The target is a multi-ubiquitin domain-containing protein from Mesorhizobium.

Target sequence: MGVSERPKRTVVINGQAFEVAVAHLSQLQIRTLANLSPEDDLILEVSGGADRVLAPDERIELSSDVTHVFSRPQTSFG

Starting antibody Fv, numbered sequentially along each chain: VH: QVQLQESGPGLVKPSQTLSLTCSFSGFSDFLYGDGVGWIRQPSGKGLEWLAYINYGKNTNYNPSLKSRLTISKDTSKNQVSLKITSVTAADTAVYFCARSLKFLFDYWGQGTLVTVSS VL: DIQMTQSTSSLSASVGDRVTITCRASQRISKRAAWYQQKPGKAVKLLIYYNRYKQSGVPSRFSGSGSGTDYTLTISSLQQEDFATYFCQQALSYPLTFGQGTKLEIK

The two are predicted to dock like this:
Amino acid sequence: MGVSERPKRTVVINGQAFEVAVAHLSQLQIRTLANLSPEDDLILEVSGGADRVLAPDERIELSSDVTHVFSRPQTSFG
Amino acid sequence: QVQLQESGPGLVKPSQTLSLTCSFSGFSDFLYGDGVGWIRQPSGKGLEWLAYINYGKNTNYNPSLKSRLTISKDTSKNQVSLKITSVTAADTAVYFCARSLKFLFDYWGQGTLVTVSS
Amino acid sequence: DIQMTQSTSSLSASVGDRVTITCRASQRISKRAAWYQQKPGKAVKLLIYYNRYKQSGVPSRFSGSGSGTDYTLTISSLQQEDFATYFCQQALSYPLTFGQGTKLEIK
């Protein structure tokens, strides 16, 4: 019995739920998973705070709570 | 840290089966849709995608070689194998394995040379 | 199948130059383009994914742009370590395909 099973976690991207067995997601993974437009920013919903744009190198940490991400058109500021 | 390493025979005779193994580590963020792909490069030439297998064992093959290719994954180990049957001199190349995020390869091994020689 | 064409097989340039490498897809790929760097004896490195996003650890002098069928990789101020072969790739559909490569050489 040496095989470990990682906990399943849920990320909701633009209202669509995805179940994953990882503790972290990169921007590349999120964009690939939900087939997002390259033109959009990713926004993380923050419990108890303001939503924020994901930084380019930022990885989101997943917990037993559902994590919500959505996309929106990128702003004109670089 | 994500690492991949190819292992292969170095030299294979024509008509035989070429067997390659990719050993990988550092995939703590490995999704069910993520996987390992194989890409080859003949000397002085470009890159040719060969095959892909994801965590759920779904596979995709380059259709130009599909009848000769088999990719498989050892679920008890962090290893992926590629077999190419009926090899010829045209199969002489450096063979790379790489972590695949569906259509992209974000980490590559250093490659292993395989020479097909009579 | 989607063919990716890098019409220039080699470029000569000097340290400090601005370099542009081009790639054309045989059909529209909706900005699902990637760029890779290959140096002899080293693992291939993903530089740019989905047209313009830099992979972690990639220097700011590298950028990607393009739309439709035409895509470019730009190095804004060439450094000694940037002499390498560069490949584009379409990241839209199987079979996955690469351009033929552009070798960036000194002078």

All structures and binding outcomes here come from computation rather than measurement.

## Trial 1: H:F103M

The interaction between the target and the H:F103M variant is predicted to suffer. The edit replaces an aromatic ring in CDR-H3 of the heavy chain (H:) with a flexible thioether. Neither the starting design nor the variant can be placed reliably on the target, so there are no contacts to explain the decline. The starting design remains the parent, the best design so far and the one on which the next edits are made.

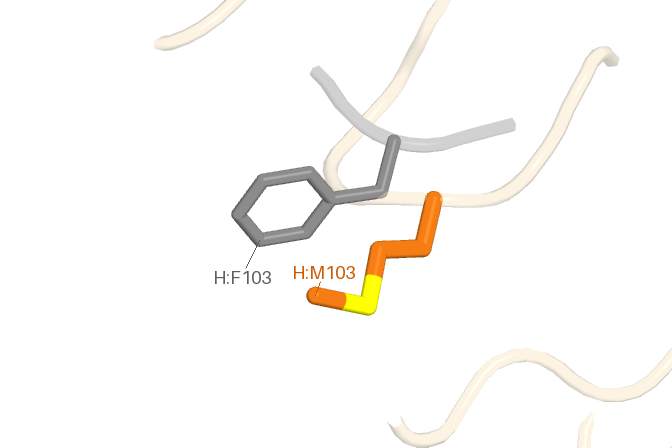
The H:F103M site, with the old side chain gray and the new one orange; target residues, blue in close-ups, are too distant to appear here. These views use one predicted model apiece and draw its polar contacts as dashes; some don't hold up in repeat predictions, and the text doesn't count them.

## Trial 2: H:G33I, H:D34Y and L:R32W

Adding H:G33I, H:D34Y and the light-chain (L:) edit L:R32W to the binder should make binding tighter, according to the prediction. Unlike the parent, this variant takes up a defined position on the target, whose residues are written without a prefix. In CDR-H1, H:Ile33 supplies a side chain where glycine has none and rests against the helical residues Gln29, Thr32 and Leu33, while H:Tyr34 hydrogen-bonds to Gln29. In CDR-L1, L:Trp32 lies against Pro38, a common pairing of an aromatic ring with proline.

Trading a glycine and two charged residues for larger nonpolar surfaces plausibly helps both chains settle on the target, although no one edit can be credited. All three carry forward.

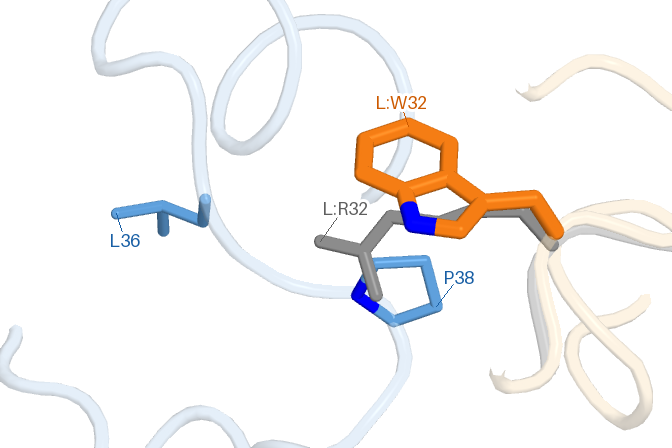
L:R32W beside target Leu36 and Pro38, with the old binder superimposed on the new pose.

## Trial 3: H:F30L and L:S30K

Think of H:F30L with L:S30K as a predicted upgrade to binding. In the parent's CDR-H1, H:Phe30 leans on Arg6 in a target loop. The smaller H:Leu30 instead meets Val20, Val22 and Gln29, and the two valines are natural partners for an aliphatic side chain. In CDR-L1, L:Lys30 only grazes Pro38 and Glu39, just as the serine does. Elsewhere, L:Lys54 gains a hydrogen bond between its backbone and that of Pro56.

The contacts change more around the leucine, but the trial does not separate the two edits. Both become part of the parent.

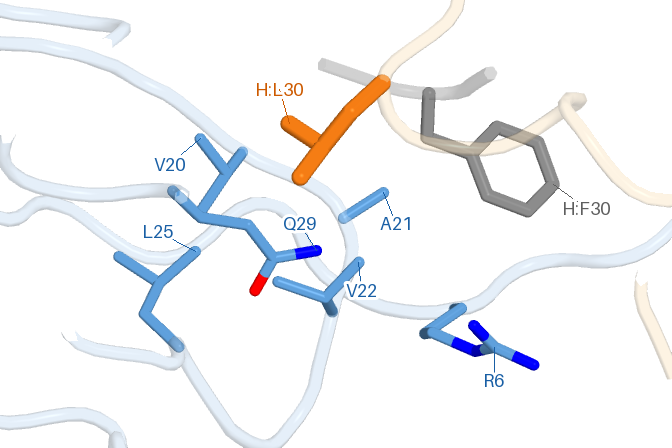
H:F30L among target Arg6, Val20, Ala21, Val22, Leu25 and Gln29.

## Trial 4: H:D29Y and H:Y32F

For H:D29Y with H:Y32F, the computed call is no real difference. Both sites lie in CDR-H1. H:Asp29 forms a salt bridge with Arg6, whereas H:Tyr29 hydrogen-bonds to that arginine and lies against it and Ala21. H:Phe32 keeps the contact that H:Tyr32 makes with Leu33, so that contact does not need the hydroxyl. The added packing may roughly repay the lost charge pair. With nothing gained overall, the parent is kept.

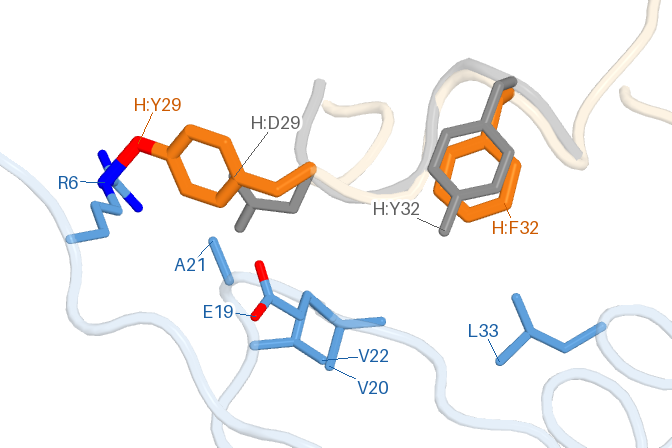
H:D29Y and H:Y32F with target Arg6, Glu19, Val20, Ala21, Val22 and Leu33.

## Trial 5: H:K102Q

The modelled interaction between the target and the H:K102Q variant suffers. H:Lys102 in CDR-H3 hydrogen-bonds to Asn35, and glutamine does the same, so the contacts do not explain the result. A charged amine may be a better partner here than a neutral amide, but that is an inference. The lysine stays.

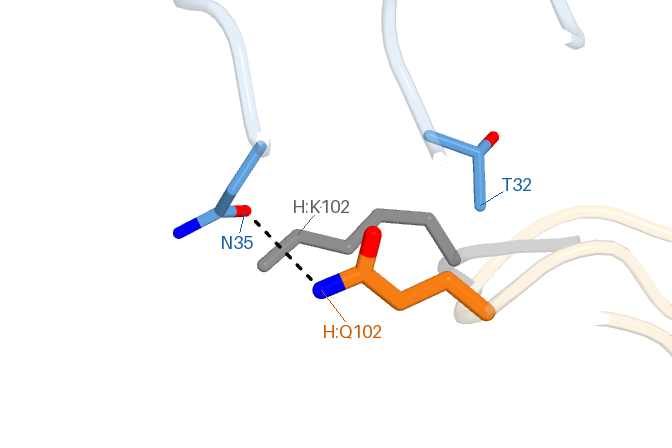
H:K102Q next to target Thr32 and Asn35.

## Trial 6: H:I33T and L:K30R

Adding H:I33T and L:K30R to the binder is expected to make binding weaker. In the parent, H:Ile33 of CDR-H1 covers Thr32 and Leu33 on the target helix. Threonine is also branched, but it is shorter and more polar, and it reaches only Thr32. In CDR-L1, L:Arg30 settles against Glu39, which the lysine merely brushes. Losing hydrophobic contact with Leu33 may outweigh that closer approach, though either edit could contribute to the decline. Neither is kept.

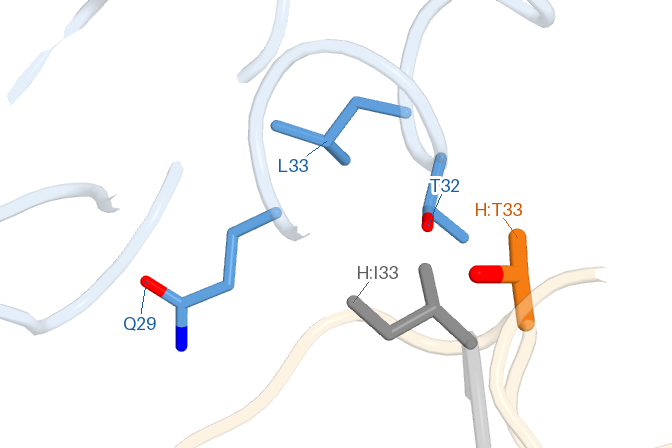
H:I33T facing target Gln29, Thr32 and Leu33.

## Trial 7: L:K31S, L:A33L and L:Y53S

Think of L:K31S, L:A33L and L:Y53S together as a downgrade to predicted binding. L:Tyr53 in CDR-L2 uses both sides of tyrosine's character. It packs against Gln27, Arg31 and Pro56, and it hydrogen-bonds to Arg31, Gln74 and the backbone of Asp40. The much shorter serine loses these bonds and only skims the surface.

In CDR-L1, L:Ser31 still touches Glu39 but lacks the lysine's hydrogen bond to Gln74. Neither L:Ala33 nor L:Leu33 makes lasting contact with the target. The lost polar network is a likely cause, though this trial cannot divide the cost among the edits. The parent is unchanged.

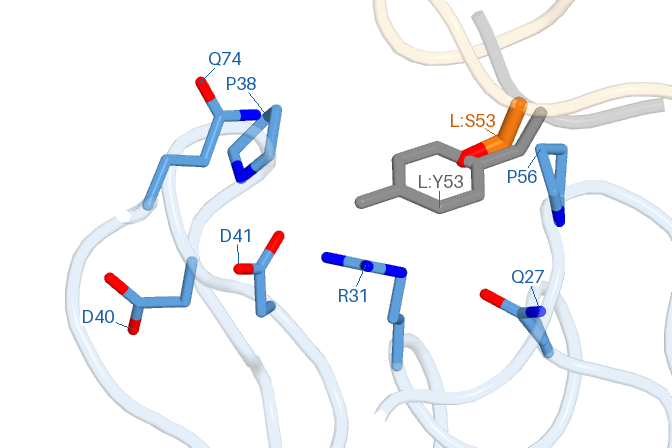
L:Y53S surrounded by target Gln27, Arg31, Pro38, Asp40, Asp41, Pro56 and Gln74.

## Trial 8: H:L101K and L:Y49T

For H:L101K with L:Y49T, the computed call is far worse. The variant no longer has a reliable position on the target. In the parent, H:Leu101 of CDR-H3 sits against Leu28 and Thr32. L:Tyr49, a framework residue, lies on Gln27 and Leu28 and hydrogen-bonds to the Leu28 backbone.

Both chains thus converge on one hydrophobic residue of the helix. Bringing a charge toward it while removing an aromatic ring probably disrupts this patch, although the share of each edit is unknown. Both are dropped.

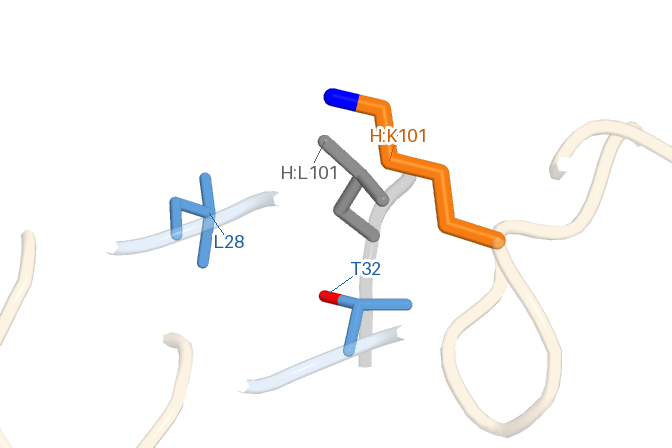
H:L101K alongside target Leu28 and Thr32.

## Trial 9: H:D106K, L:Y49A and L:Y53H

The interaction between the target and the variant carrying H:D106K, L:Y49A and L:Y53H is predicted to suffer greatly. No dependable complex emerges, so any explanation rests on the parent's contacts. Alanine lacks the ring and hydroxyl with which L:Tyr49 engages Gln27 and Leu28. Histidine is aromatic but may be too short to reach the hydrogen-bonding partners of L:Tyr53. H:Asp106 in CDR-H3 has no consistent target contact, yet reversing its charge could disturb the loop. These effects cannot be separated, and the parent stands.

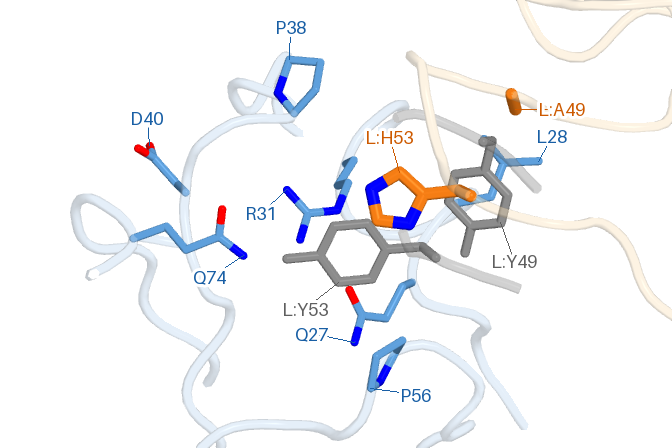
L:Y53H and L:Y49A with target Gln27, Leu28, Arg31, Pro38, Asp40, Pro56 and Gln74.

## Trial 10: H:N58E and L:K54L

Adding H:N58E and L:K54L to the binder is predicted to make binding tighter. The contacts offer little explanation. In CDR-H2, neither H:Asn58 nor H:Glu58 stays in touch with the target. In CDR-L2, L:Leu54 keeps the lysine's contact with Asp57 and its main-chain hydrogen bond to Pro56, a bond that involves no side chain. H:Leu104 even loses contact with Leu28.

Both edits make the binder's net charge more negative, but whether that matters is unresolved. The pair passes into the parent.

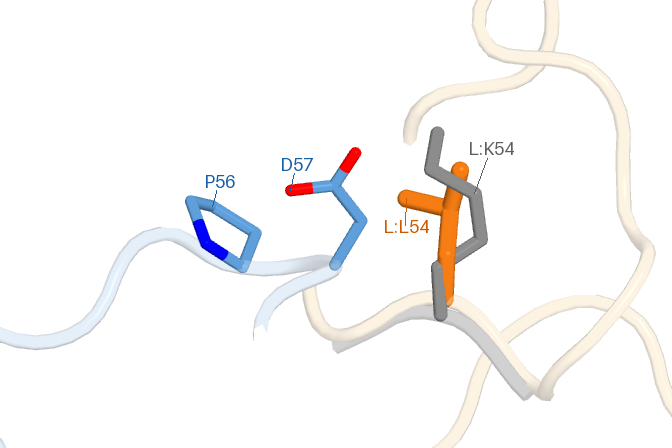
L:K54L beside target Pro56 and Asp57.

## Trial 11: H:K102Q

Think of H:K102Q, made now in the updated parent, as an expected downgrade to binding. Lysine and glutamine at this CDR-H3 position each touch Thr32 and hydrogen-bond to Asn35, so the contacts again leave the loss unexplained. The same result in two backgrounds strengthens the inference that lysine offers something beyond the hydrogen bond, perhaps its charge or reach. H:Lys102 is retained.

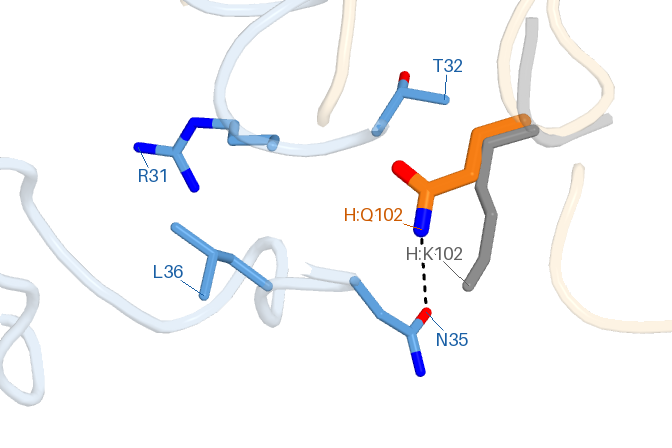
H:K102Q near target Arg31, Thr32, Asn35 and Leu36.

## Trial 12: L:Y53S

For L:Y53S alone, the predicted call is far worse. L:Ser53 makes no persistent contact with the target. The tyrosine's packing against Gln27, Arg31 and Pro56 disappears, along with its hydrogen bonds to Arg31, Gln74 and the Asp40 backbone.

The disturbance spreads beyond CDR-L2. L:Tyr49 lets go of Gln27, H:Leu30 shifts from Val20 and Gln29 to Val22, and H:Leu31 comes to rest on both valines. Because the edit is isolated here, the loss can be assigned to it, and the distant changes suggest that L:Tyr53 helps orient the whole Fv. The parent keeps its tyrosine.

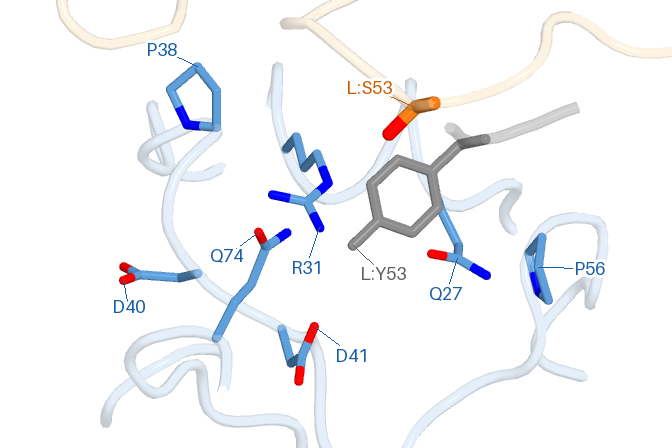
L:Y53S amid target Gln27, Arg31, Pro38, Asp40, Asp41, Pro56 and Gln74.

## Trial 13: L:Y50H and L:R52Y

The computed interaction between the target and the variant with L:Y50H and L:R52Y suffers. In CDR-L2, L:Tyr50 spans Leu28, Arg31 and Pro38, whereas the smaller histidine misses Leu28. L:Arg52 has only glancing contact with Asp41, Pro56 and Gln74, and its tyrosine replacement rests on Pro56. The neighbouring L:Tyr53 trades its hydrogen bond with Gln74 for one with Asp41, and H:Leu30 loses Gln29.

Reduced cover of Leu28 and the rearranged hydrogen bonds are both plausible causes, so neither edit can be singled out. The parent is kept.

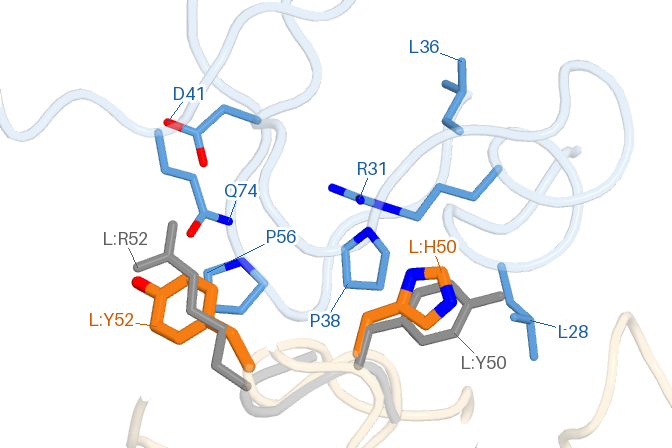
L:Y50H and L:R52Y with target Leu28, Arg31, Leu36, Pro38, Asp41, Pro56 and Gln74.

## Trial 14: H:L101I

Adding H:L101I to the binder should make modelled binding tighter. Leucine and isoleucine are isomers, and at this CDR-H3 position both lie against Leu28 and Thr32. The differences appear elsewhere: H:Ile33 picks up Gln29, H:Leu104 regains Leu28, and L:Lys31 reaches Pro38. Moving the branch point closer to the backbone may let the binder seat more snugly while preserving the hydrophobic contact. The edit is carried forward.

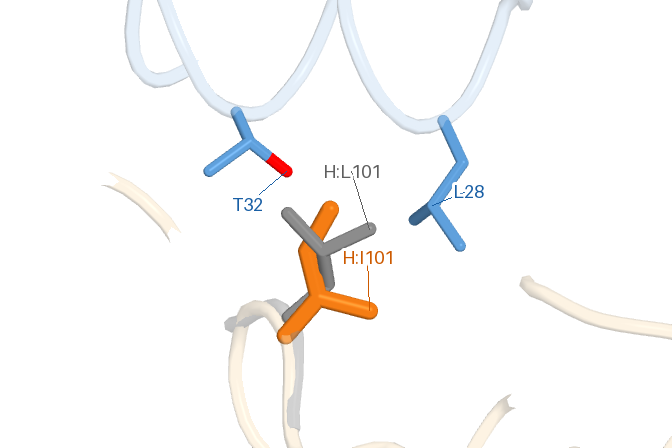
H:L101I against target Leu28 and Thr32.

## Trial 15: H:K102L, L:Y49H and L:L54H

Think of H:K102L, L:Y49H and L:L54H together as a large predicted downgrade to binding. The variant cannot be positioned on the target with any certainty. A leucine side chain cannot reproduce the hydrogen bond from H:Lys102 to Asn35, and histidine may fall short of the Leu28 backbone that L:Tyr49 reaches. L:His54 could in principle keep the main-chain bond to Pro56, but it changes the side chain next to Asp57. No single cause can be established, and none of the edits is kept.

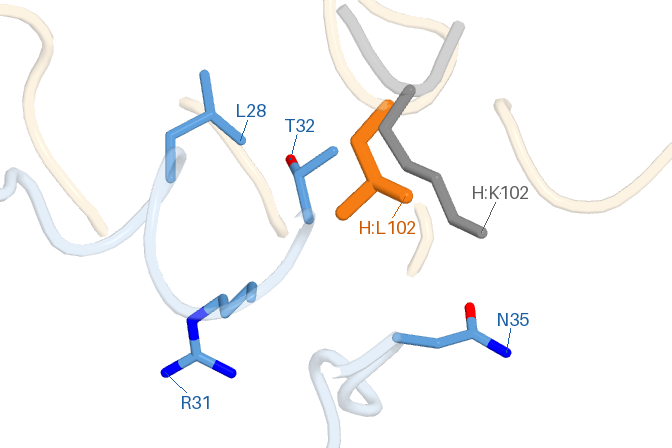
H:K102L near target Leu28, Arg31, Thr32 and Asn35.

## The resulting design

The best design overall is the variant from trial 14. It carries H:F30L, H:G33I, H:D34Y, H:N58E, H:L101I, L:S30K, L:R32W and L:K54L. It is predicted to bind far better than the starting design, with moderate confidence in the modelled interface.

Final sequence: VH: QVQLQESGPGLVKPSQTLSLTCSFSGFSDLLYIYGVGWIRQPSGKGLEWLAYINYGKETNYNPSLKSRLTISKDTSKNQVSLKITSVTAADTAVYFCARSIKFLFDYWGQGTLVTVSS VL: DIQMTQSTSSLSASVGDRVTITCRASQRIKKWAAWYQQKPGKAVKLLIYYNRYLQSGVPSRFSGSGSGTDYTLTISSLQQEDFATYFCQQALSYPLTFGQGTKLEIK

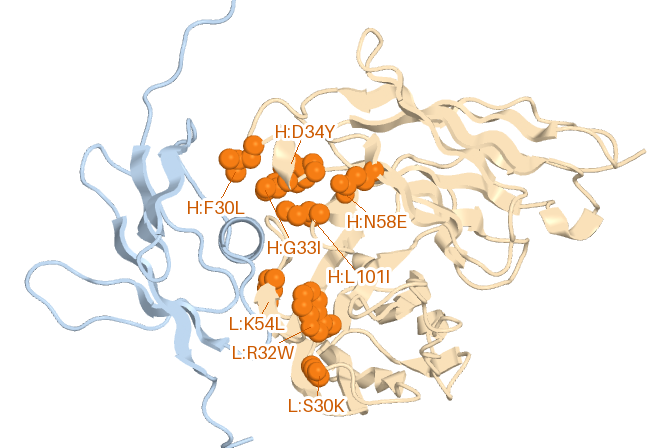
The whole final complex, with the target pale blue, the binder pale orange and the side chains that differ from the start shown as orange spheres.

## What this target wants from a binder

The predictions favor hydrophobic and aromatic cover over the target's helical stretch from Gln27 to Leu33. H:Ile101, H:Leu104, L:Tyr50 and the framework residue L:Tyr49 gather around Leu28, with isoleucine preferred to leucine at H:101. CDR-H1 extends this surface through aliphatic H:Leu30 on Val20 and Gln29, H:Ile33 on Gln29 and Thr32, and an aromatic ring at H:32 on Leu33. Beyond the helix, L:Trp32 covers Pro38.

The clearest single preference is for tyrosine at L:53, where it combines packing with hydrogen bonds to Arg31, Gln74 and the Asp40 backbone. Lysine is favored over glutamine at H:102, facing Asn35. Further hydrogen bonds join H:Tyr34 to Gln29, L:Lys31 to Gln74 and the backbone of L:Leu54 to Pro56. Salt bridges link L:Arg52 to Asp41 and H:Asp29 to Arg6, though the latter appears replaceable.

The predictions argue against shrinking L:Tyr53 to serine or replacing H:Lys102 with a neutral residue. On the less direct evidence of combined edits, they also discourage a charge at H:101, a polar side chain at H:33 and a smaller ring at L:50. They favor leaving L:Tyr49 in place, since every variant that replaces it loses its defined position on the target.